Mutating a minibinder against a putative TetR family regulator

The target is a putative TetR family transcriptional regulator from Actinomycetes.

Target sequence: MSVSTSTETSTRARLIDALVVCLGERGFRETTVADIVRVARTSRRAFYQHFEDKQACFVAVLERVHDAMLAAIAAGVDEDADWRSQIGQAVDAYVGSIDAQPAVTLAWIRELPALGQSARPVQLRGMEALITLLVALSDTAAMRKAGISPMSRSTAILIWGGINELTATAVEQGRSVRSIAPAATAACIALVGANIVE

Starting binder sequence: MNFEDFVISFLEKIFGSPDLAELFLKLLRIFRKKFGGESSEEINKFVSEFIEEFIRNGEDMDEDEFIELFIRVFRRFKKRR

Structure prediction before any mutation:
């Protein structure tokens, strides 16, 4: 029976969903708590039970979208594929996860750093999770069979920085994020393949 | 941390249960075999949609409810194809 679902959890999820809608329509700066609660069909009182302000709600949106992206990448890699195919699958999962709502990903890349010290722990936690995933992606059974050593943290940071910039640039230019996939895949294959010890 | 360990650990965080994380991977493996020839894009859209639906349905989902949600999202995904 879904009625036993926590009302706070359901209301919190609706508030997060509402802000995602608002971000796509007018951006974070122009969105008010009144807008969020109207779209979520709830009250200001319910909003403040879950979030201190709209900035806290924005951080929650970014965390959920980021977690969903990481899950899609992690689940999207076929354990039975060869290592080059696995890299393509990871890139495809990345672009596929952000394609529906690219404005949210752009906000993660461009607006989250601008929120100052209060957002820094979330930014670092998200970056660390992504770097950990990238290093892990170079250490699959297929990678080990091919003689590939796991990438360094520095290489993972370089890859993610490049992918972030490709993504943000594509969105800012009105291009499909999918358009970055060939270049991103080729670059990742080149960098991962440089670690073949043979 | 190797990829296999990362995947289980991360999905456990998302689903709140190691049992649900393992169940998801089993169901996804079956899905991949049944959908043979599906593009990475289509698989990724399905996974993203399922995770979003899981989050909306709350955190106290048992295995039967989880399977039912997986099947419901799967049927919706197939209909749009």

All structures and changes in binding described here come from computation, not measurement.

The first variant is F3Y/N44Q. Binder F3, in helix 1, rests against target A74, V77, A136, L137 and T140, while N44, in helix 3, hydrogen-bonds to the backbone of target D92. When introduced into this binder, the pair has little effect on predicted binding. Y3 trades the A74 contact for a hydrogen bond to the backbone of target I73, and Q44 bonds to the backbone of target A93 instead. These exchanges may roughly cancel. The starting binder remains the parent sequence, on which the next variant is built.

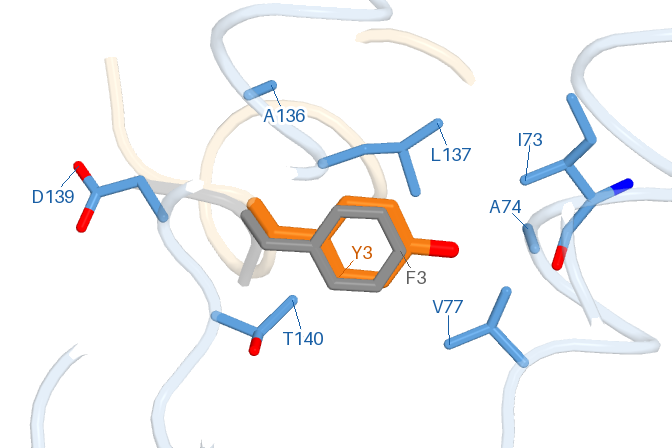
F3Y beside target I73, V77, A136 and L137, with the old side chain gray, the new one orange and target residues blue. Dashes in these pictures mark polar contacts in a single prediction; a bond that most other predictions lack is treated as absent in the text.

Consider L28S/R29K/R32S, in binder helix 2. L28 touches target A75, R29 forms a salt bridge with target E79, and R32 hydrogen-bonds to the target backbone at A75 and G76. Relative to the parent sequence, predicted affinity is about the same. K29 keeps the salt bridge, while neither serine holds a contact. New contacts from binder N2 and N44 may compensate. The mutations are dropped.

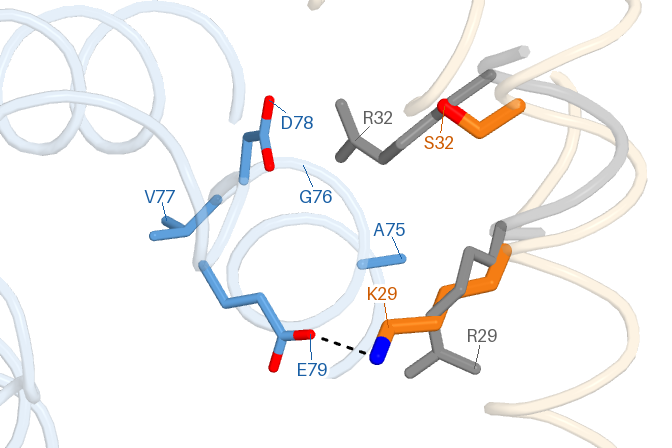
R32S and R29K beside target A75, G76 and E79.

E4H/F6D changes binder helix 1, where E4 pairs with target R144 and bonds to the backbone of A141, and F6 lies against target T132, L133 and A136. The prediction is that the pair leaves the binder binding far more tightly. H4 only grazes target E79 and D6 keeps just A136, but the binder shifts, bringing its F10 against target A74 and T132. Removing the bulky ring may allow a better fit, although neither mutation is tested alone. This variant becomes the parent sequence.

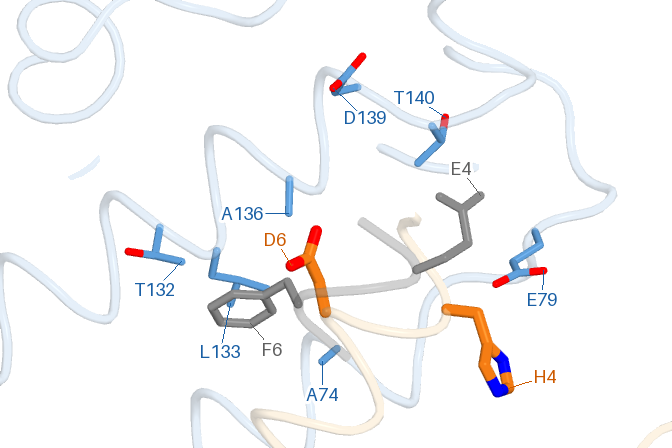
F6D and E4H beside target E79, T132, L133 and A136.

Next comes F3Y/V47I/S48I. Binder F3 now contacts target V77, E79, A136, L137 and T140. In helix 3, V47 touches target A72, and S48 skims target A72, G96 and S97. Should these mutations be made, recognition of the target is predicted to improve. Y3 keeps A136, L137 and T140, I47 adds target A75, and I48 settles against G96 and S97. The larger nonpolar side chains plausibly fill space over these small residues, though the credit cannot be divided. All three are carried forward.

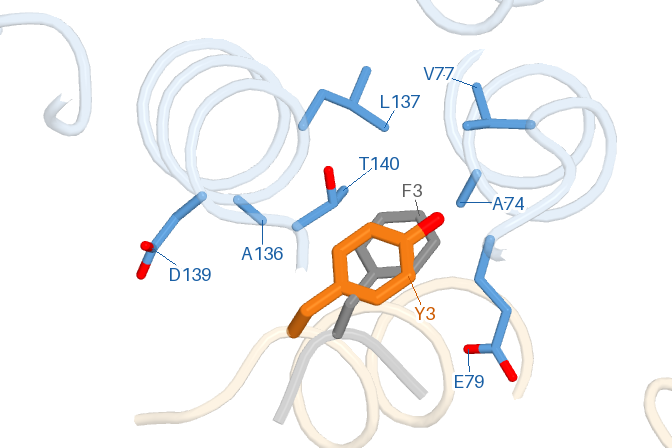
F3Y beside target V77, A136, L137 and T140.

In I14R/L28V, binder I14 of helix 1 starts against target D67, A68 and A71, and L28 against target A75. Introducing the pair greatly impairs predicted binding. R14 scarcely reaches D67, and V28 scarcely reaches A75. Arginine forms no salt bridge with the nearby aspartate, so the variant seems to give up close packing for little return. The parent sequence stays.

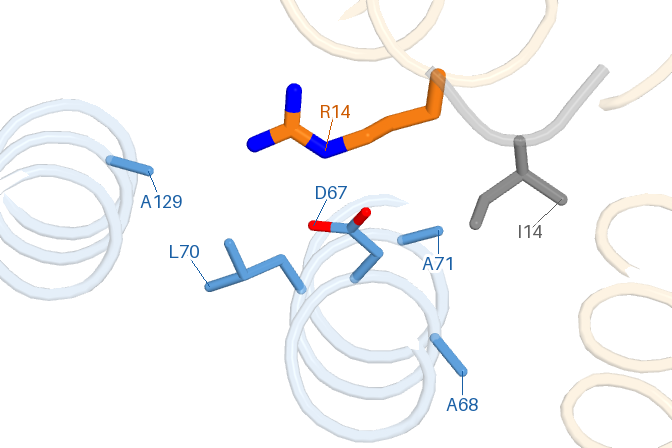
I14R beside target D67, A68 and A71.

Consider F10N, which replaces a ring in binder helix 1 that sits on target L70, A129, T132 and L133. Relative to the parent sequence, computed affinity is sharply lowered. The variant cannot be placed reliably on the target, so its contacts are unknown. A small polar amide is probably a poor substitute on this largely hydrophobic patch. F10 is retained.

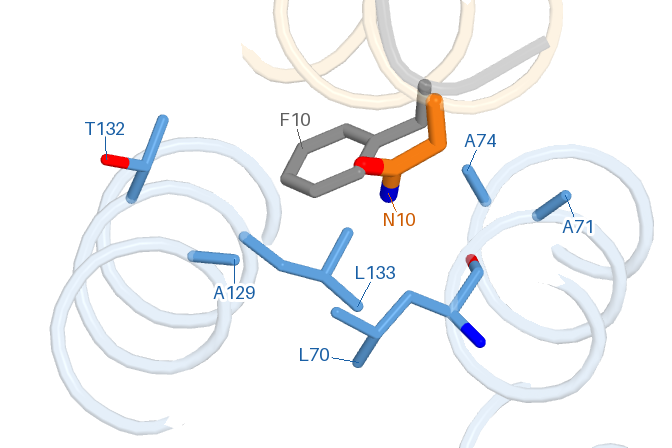
F10N, overlaid on the parent's pose, beside target L70, A129, T132 and L133.

R32Q/E41Q/E65T spans binder helices 2, 3 and 4. R32 bonds to the target backbone at A75 and G76 and touches D78, E41 pairs with target R178, and E65 touches target T5. Together the mutations are expected to leave the binder binding much less tightly. Q32 and T65 make no lasting contact, Q41 only brushes R178, and binder L28 and R29 lose their hold on target A75 and E79. Loosening of helix 2 may contribute. The variant is discarded.

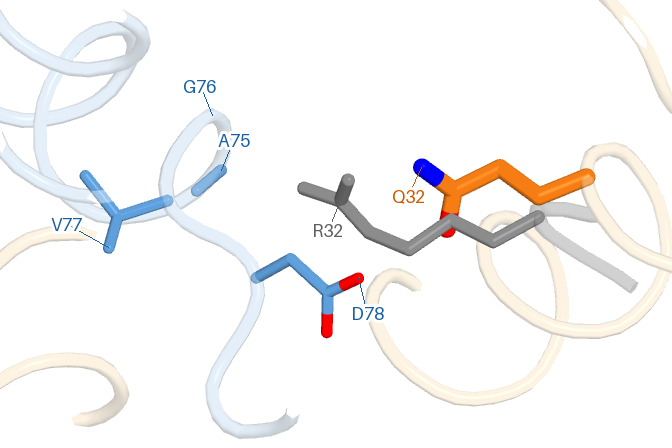
R32Q beside target A75, G76 and D78.

F24V/R32T alters binder helix 2, where F24 lightly touches target A75 and R32 bonds to the target backbone. Should both mutations be made, modelled recognition will deteriorate severely. No dependable pose emerges. Losing the arginine's hydrogen bonds may matter, but an earlier parent tolerated a variant containing R32S, and shrinking F24 could instead disturb the binder's own packing. Neither mutation is kept.

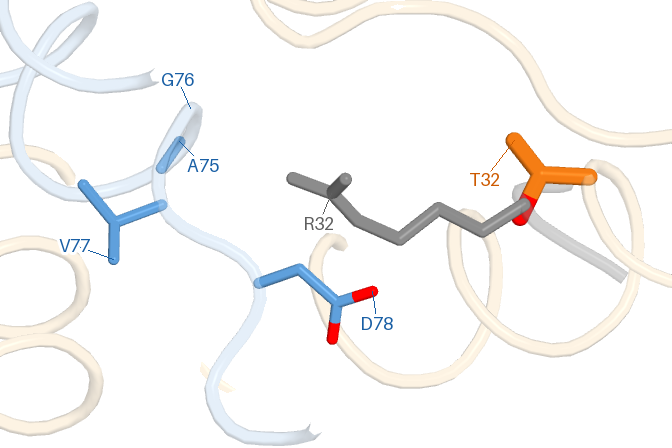
R32T, overlaid on the parent's pose, beside target A75, G76 and D78.

In N44Q/N57D/R76E, binder N44 starts against target A93, N57 in helix 3 grazes target T5, S6 and T7, and R76 in helix 4 has no stable contact. When introduced, the three have essentially no effect on predicted binding. Q44 adds target G76 and D92, bonding to the G76 backbone, while binder S40 loses D92. D57 and E76 remain peripheral. Extra contacts need not bring a net gain, and the parent sequence stands.

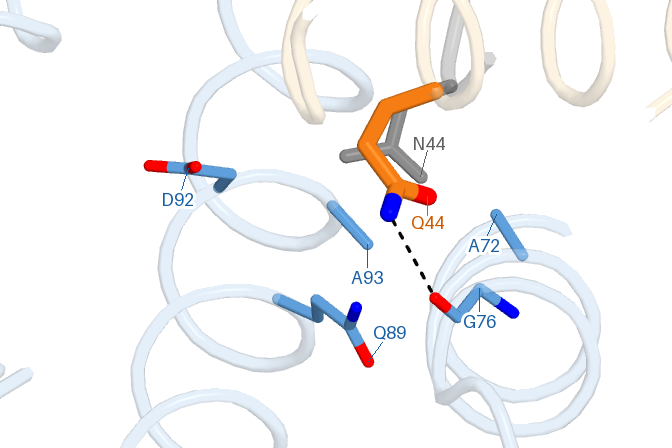
N44Q beside target G76, D92 and A93.

Consider I14H/R29Y/I47L. Binder I14 covers target D67, A68 and A71, R29 pairs with target E79, and I47 lies on target A72 and A75. Predicted affinity falls far below that of the parent sequence. The pose is too uncertain to assign contacts. The mutations remove a charge partner and reshape nonpolar packing, and either could be responsible. The variant is set aside.

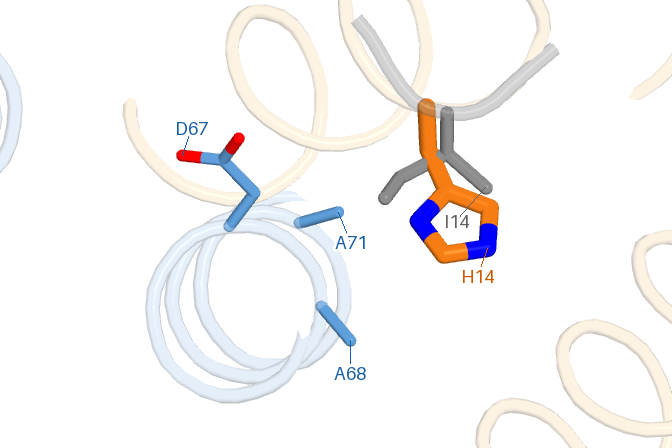
I14H, overlaid on the parent's pose, beside target D67, A68 and A71.

Y3L/F10L replaces two binder rings: Y3, on target A136, L137 and T140, and F10, on target L70, A129, T132 and L133. By prediction, the pair leaves the binder binding far less tightly. L3 keeps the tyrosine's partners, but L10 loses A129 and T132. Together with F10N, this suggests that position 10 needs a broad hydrophobic surface, although Y3L may share the blame. Both rings stay.

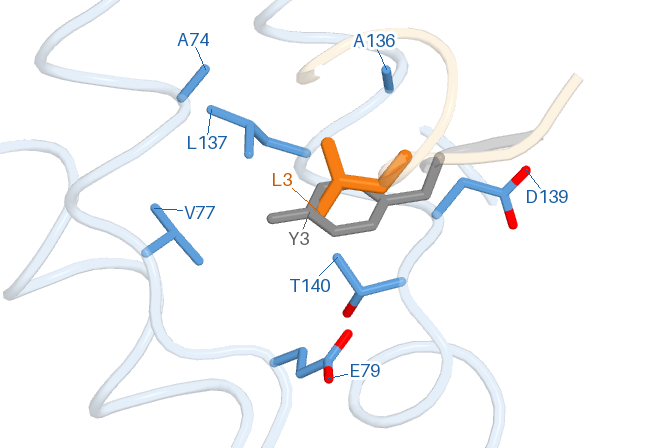
Y3L beside target A136, L137 and T140.

I14Y/I47L revisits binder I14, on target D67, A68 and A71, and I47, on target A72 and A75. Should it be made, recognition is expected to deteriorate greatly. Y14 loses A68, L47 loses A72, and the salt bridge from binder K13 to target D67 disappears. Isoleucine's branched shape may suit this alanine-rich helix better than either replacement. The parent sequence is unchanged.

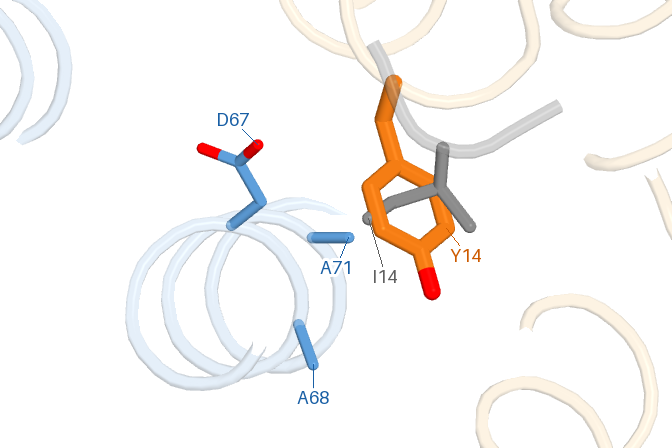
I14Y beside target D67, A68 and A71.

D6V changes a residue in binder helix 1 that touches only target A136. When introduced alone, it improves predicted binding. V6 reaches target T132 and L133 as well as A136. Valine thus recovers the partners of the original phenylalanine with much less bulk, and probably suits this mostly nonpolar surface better than a charged carboxylate. D6V joins the parent sequence.

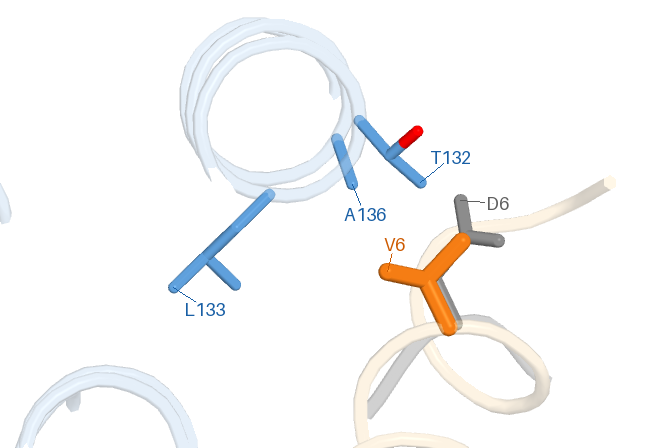
D6V beside target T132, L133 and A136.

Consider H4R, at a position in binder helix 1 with no persistent target contact. Computed affinity is neither appreciably raised nor lowered. R4 forms a salt bridge with target E79, while binder F10 loses target T132. Surface salt bridges often add little because water competes for both charges, which may apply here. H4 stays.

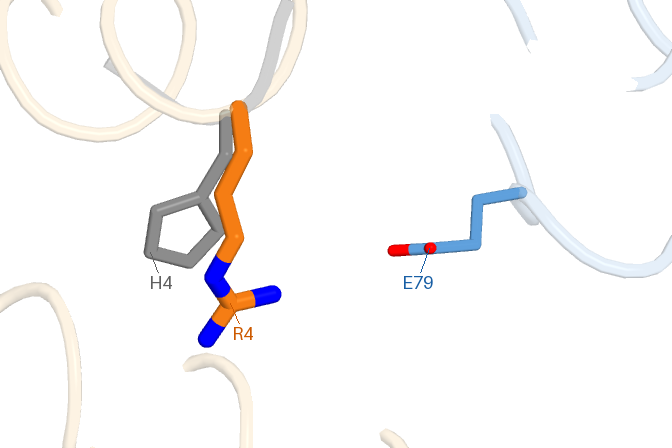
H4R beside target E79.

In V7K/E41R, binder V7 of helix 1 starts against target A74, and E41 pairs with target R178. The mutations are predicted to leave the binder binding about as tightly as before. K7 keeps A74 and gains a salt bridge with target E79, whereas R41 puts a positive charge next to R178. Attraction and repulsion may offset each other, or both may be weak. Neither mutation is adopted.

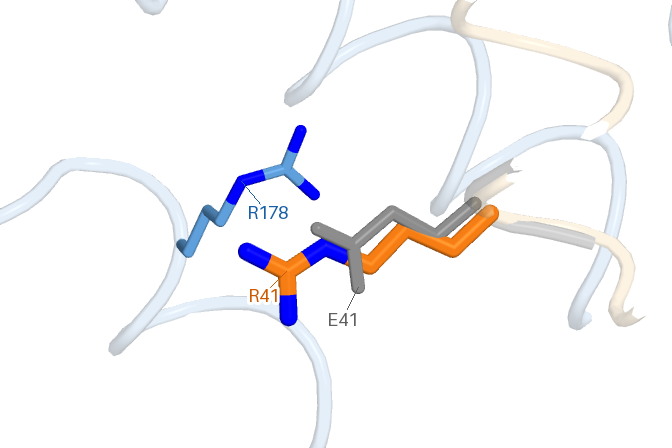
E41R beside target R178.

K45Q neutralizes a lysine in binder helix 3 that just reaches target R178. Should it be made, modelled recognition will continue largely unaltered. Q45 has no regular target contact, and the like charges were probably too loosely associated for their separation to matter. The parent sequence keeps K45.

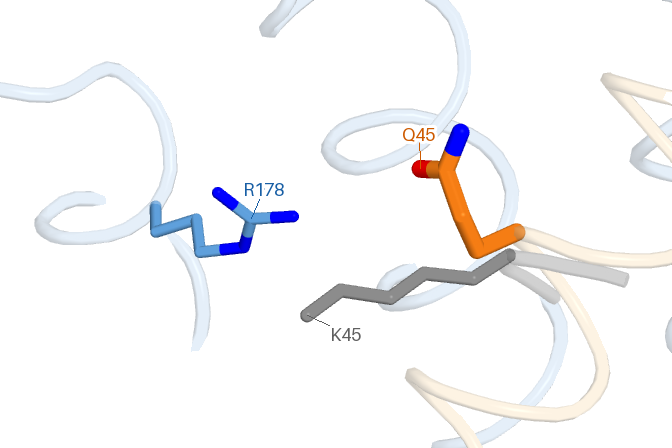
K45Q beside target R178.

Y3W enlarges the binder ring lying on target A136, L137 and T140. When introduced into this binder, it impairs predicted binding. W3 additionally reaches target A74, V77 and L133, but binder V6 loses L133 and binder L11 loses target A71. The larger ring may gain its contacts at the expense of the rest of helix 1. Y3 is retained.

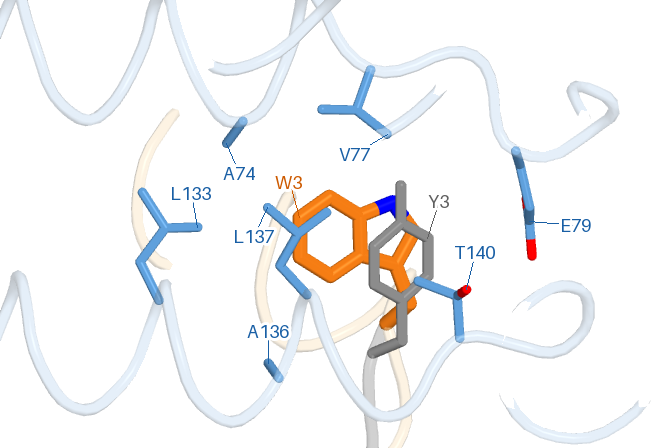
Y3W beside target A74, V77, L133 and A136.

The best design overall is the parent sequence established by D6V. It carries F3Y/E4H/F6V/V47I/S48I relative to the start, is predicted to bind far better, and has a confidently modelled interface.

Final binder sequence: MNYHDVVISFLEKIFGSPDLAELFLKLLRIFRKKFGGESSEEINKFIIEFIEEFIRNGEDMDEDEFIELFIRVFRRFKKRR

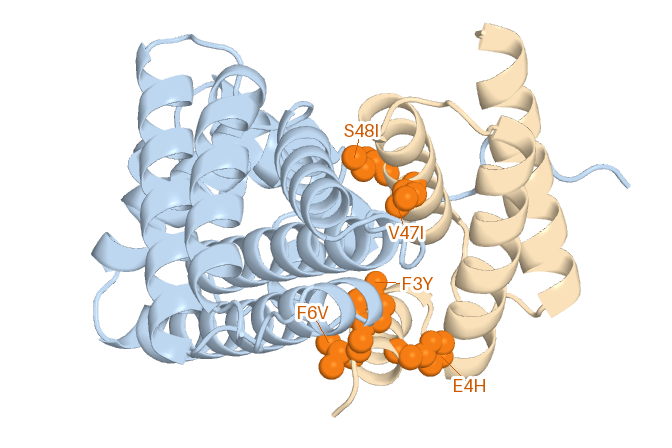
The final complex, with the target pale blue, the binder pale orange and side chains that differ from the start shown as orange spheres.

The predictions favor a binder that covers the target's nonpolar helical surfaces with side chains of well-matched size. In binder helix 1, that means phenylalanine at position 10 over target L70, A129, T132 and L133, a compact hydrophobic residue such as valine at 6, and tyrosine or perhaps phenylalanine at 3. Isoleucines at binder positions 14, 47 and 48 appear to suit the small residues from target A68 to A75 and at G96 and S97, although these positions were only changed in combination with others.

Around this core, the favored design uses binder R32 to hydrogen-bond to the target backbone, and binder K13, R29 and E41 to meet opposite charges at target D67, E79/D80 and R178, respectively. Variants that add a salt bridge from position 4 or 7 bring no predicted gain. The predictions argue against a small or polar residue at 10 and tryptophan at 3, and, less directly, against replacing I14 with a charged or aromatic residue, putting leucine at 47, or removing R32 once the binder has shifted its pose.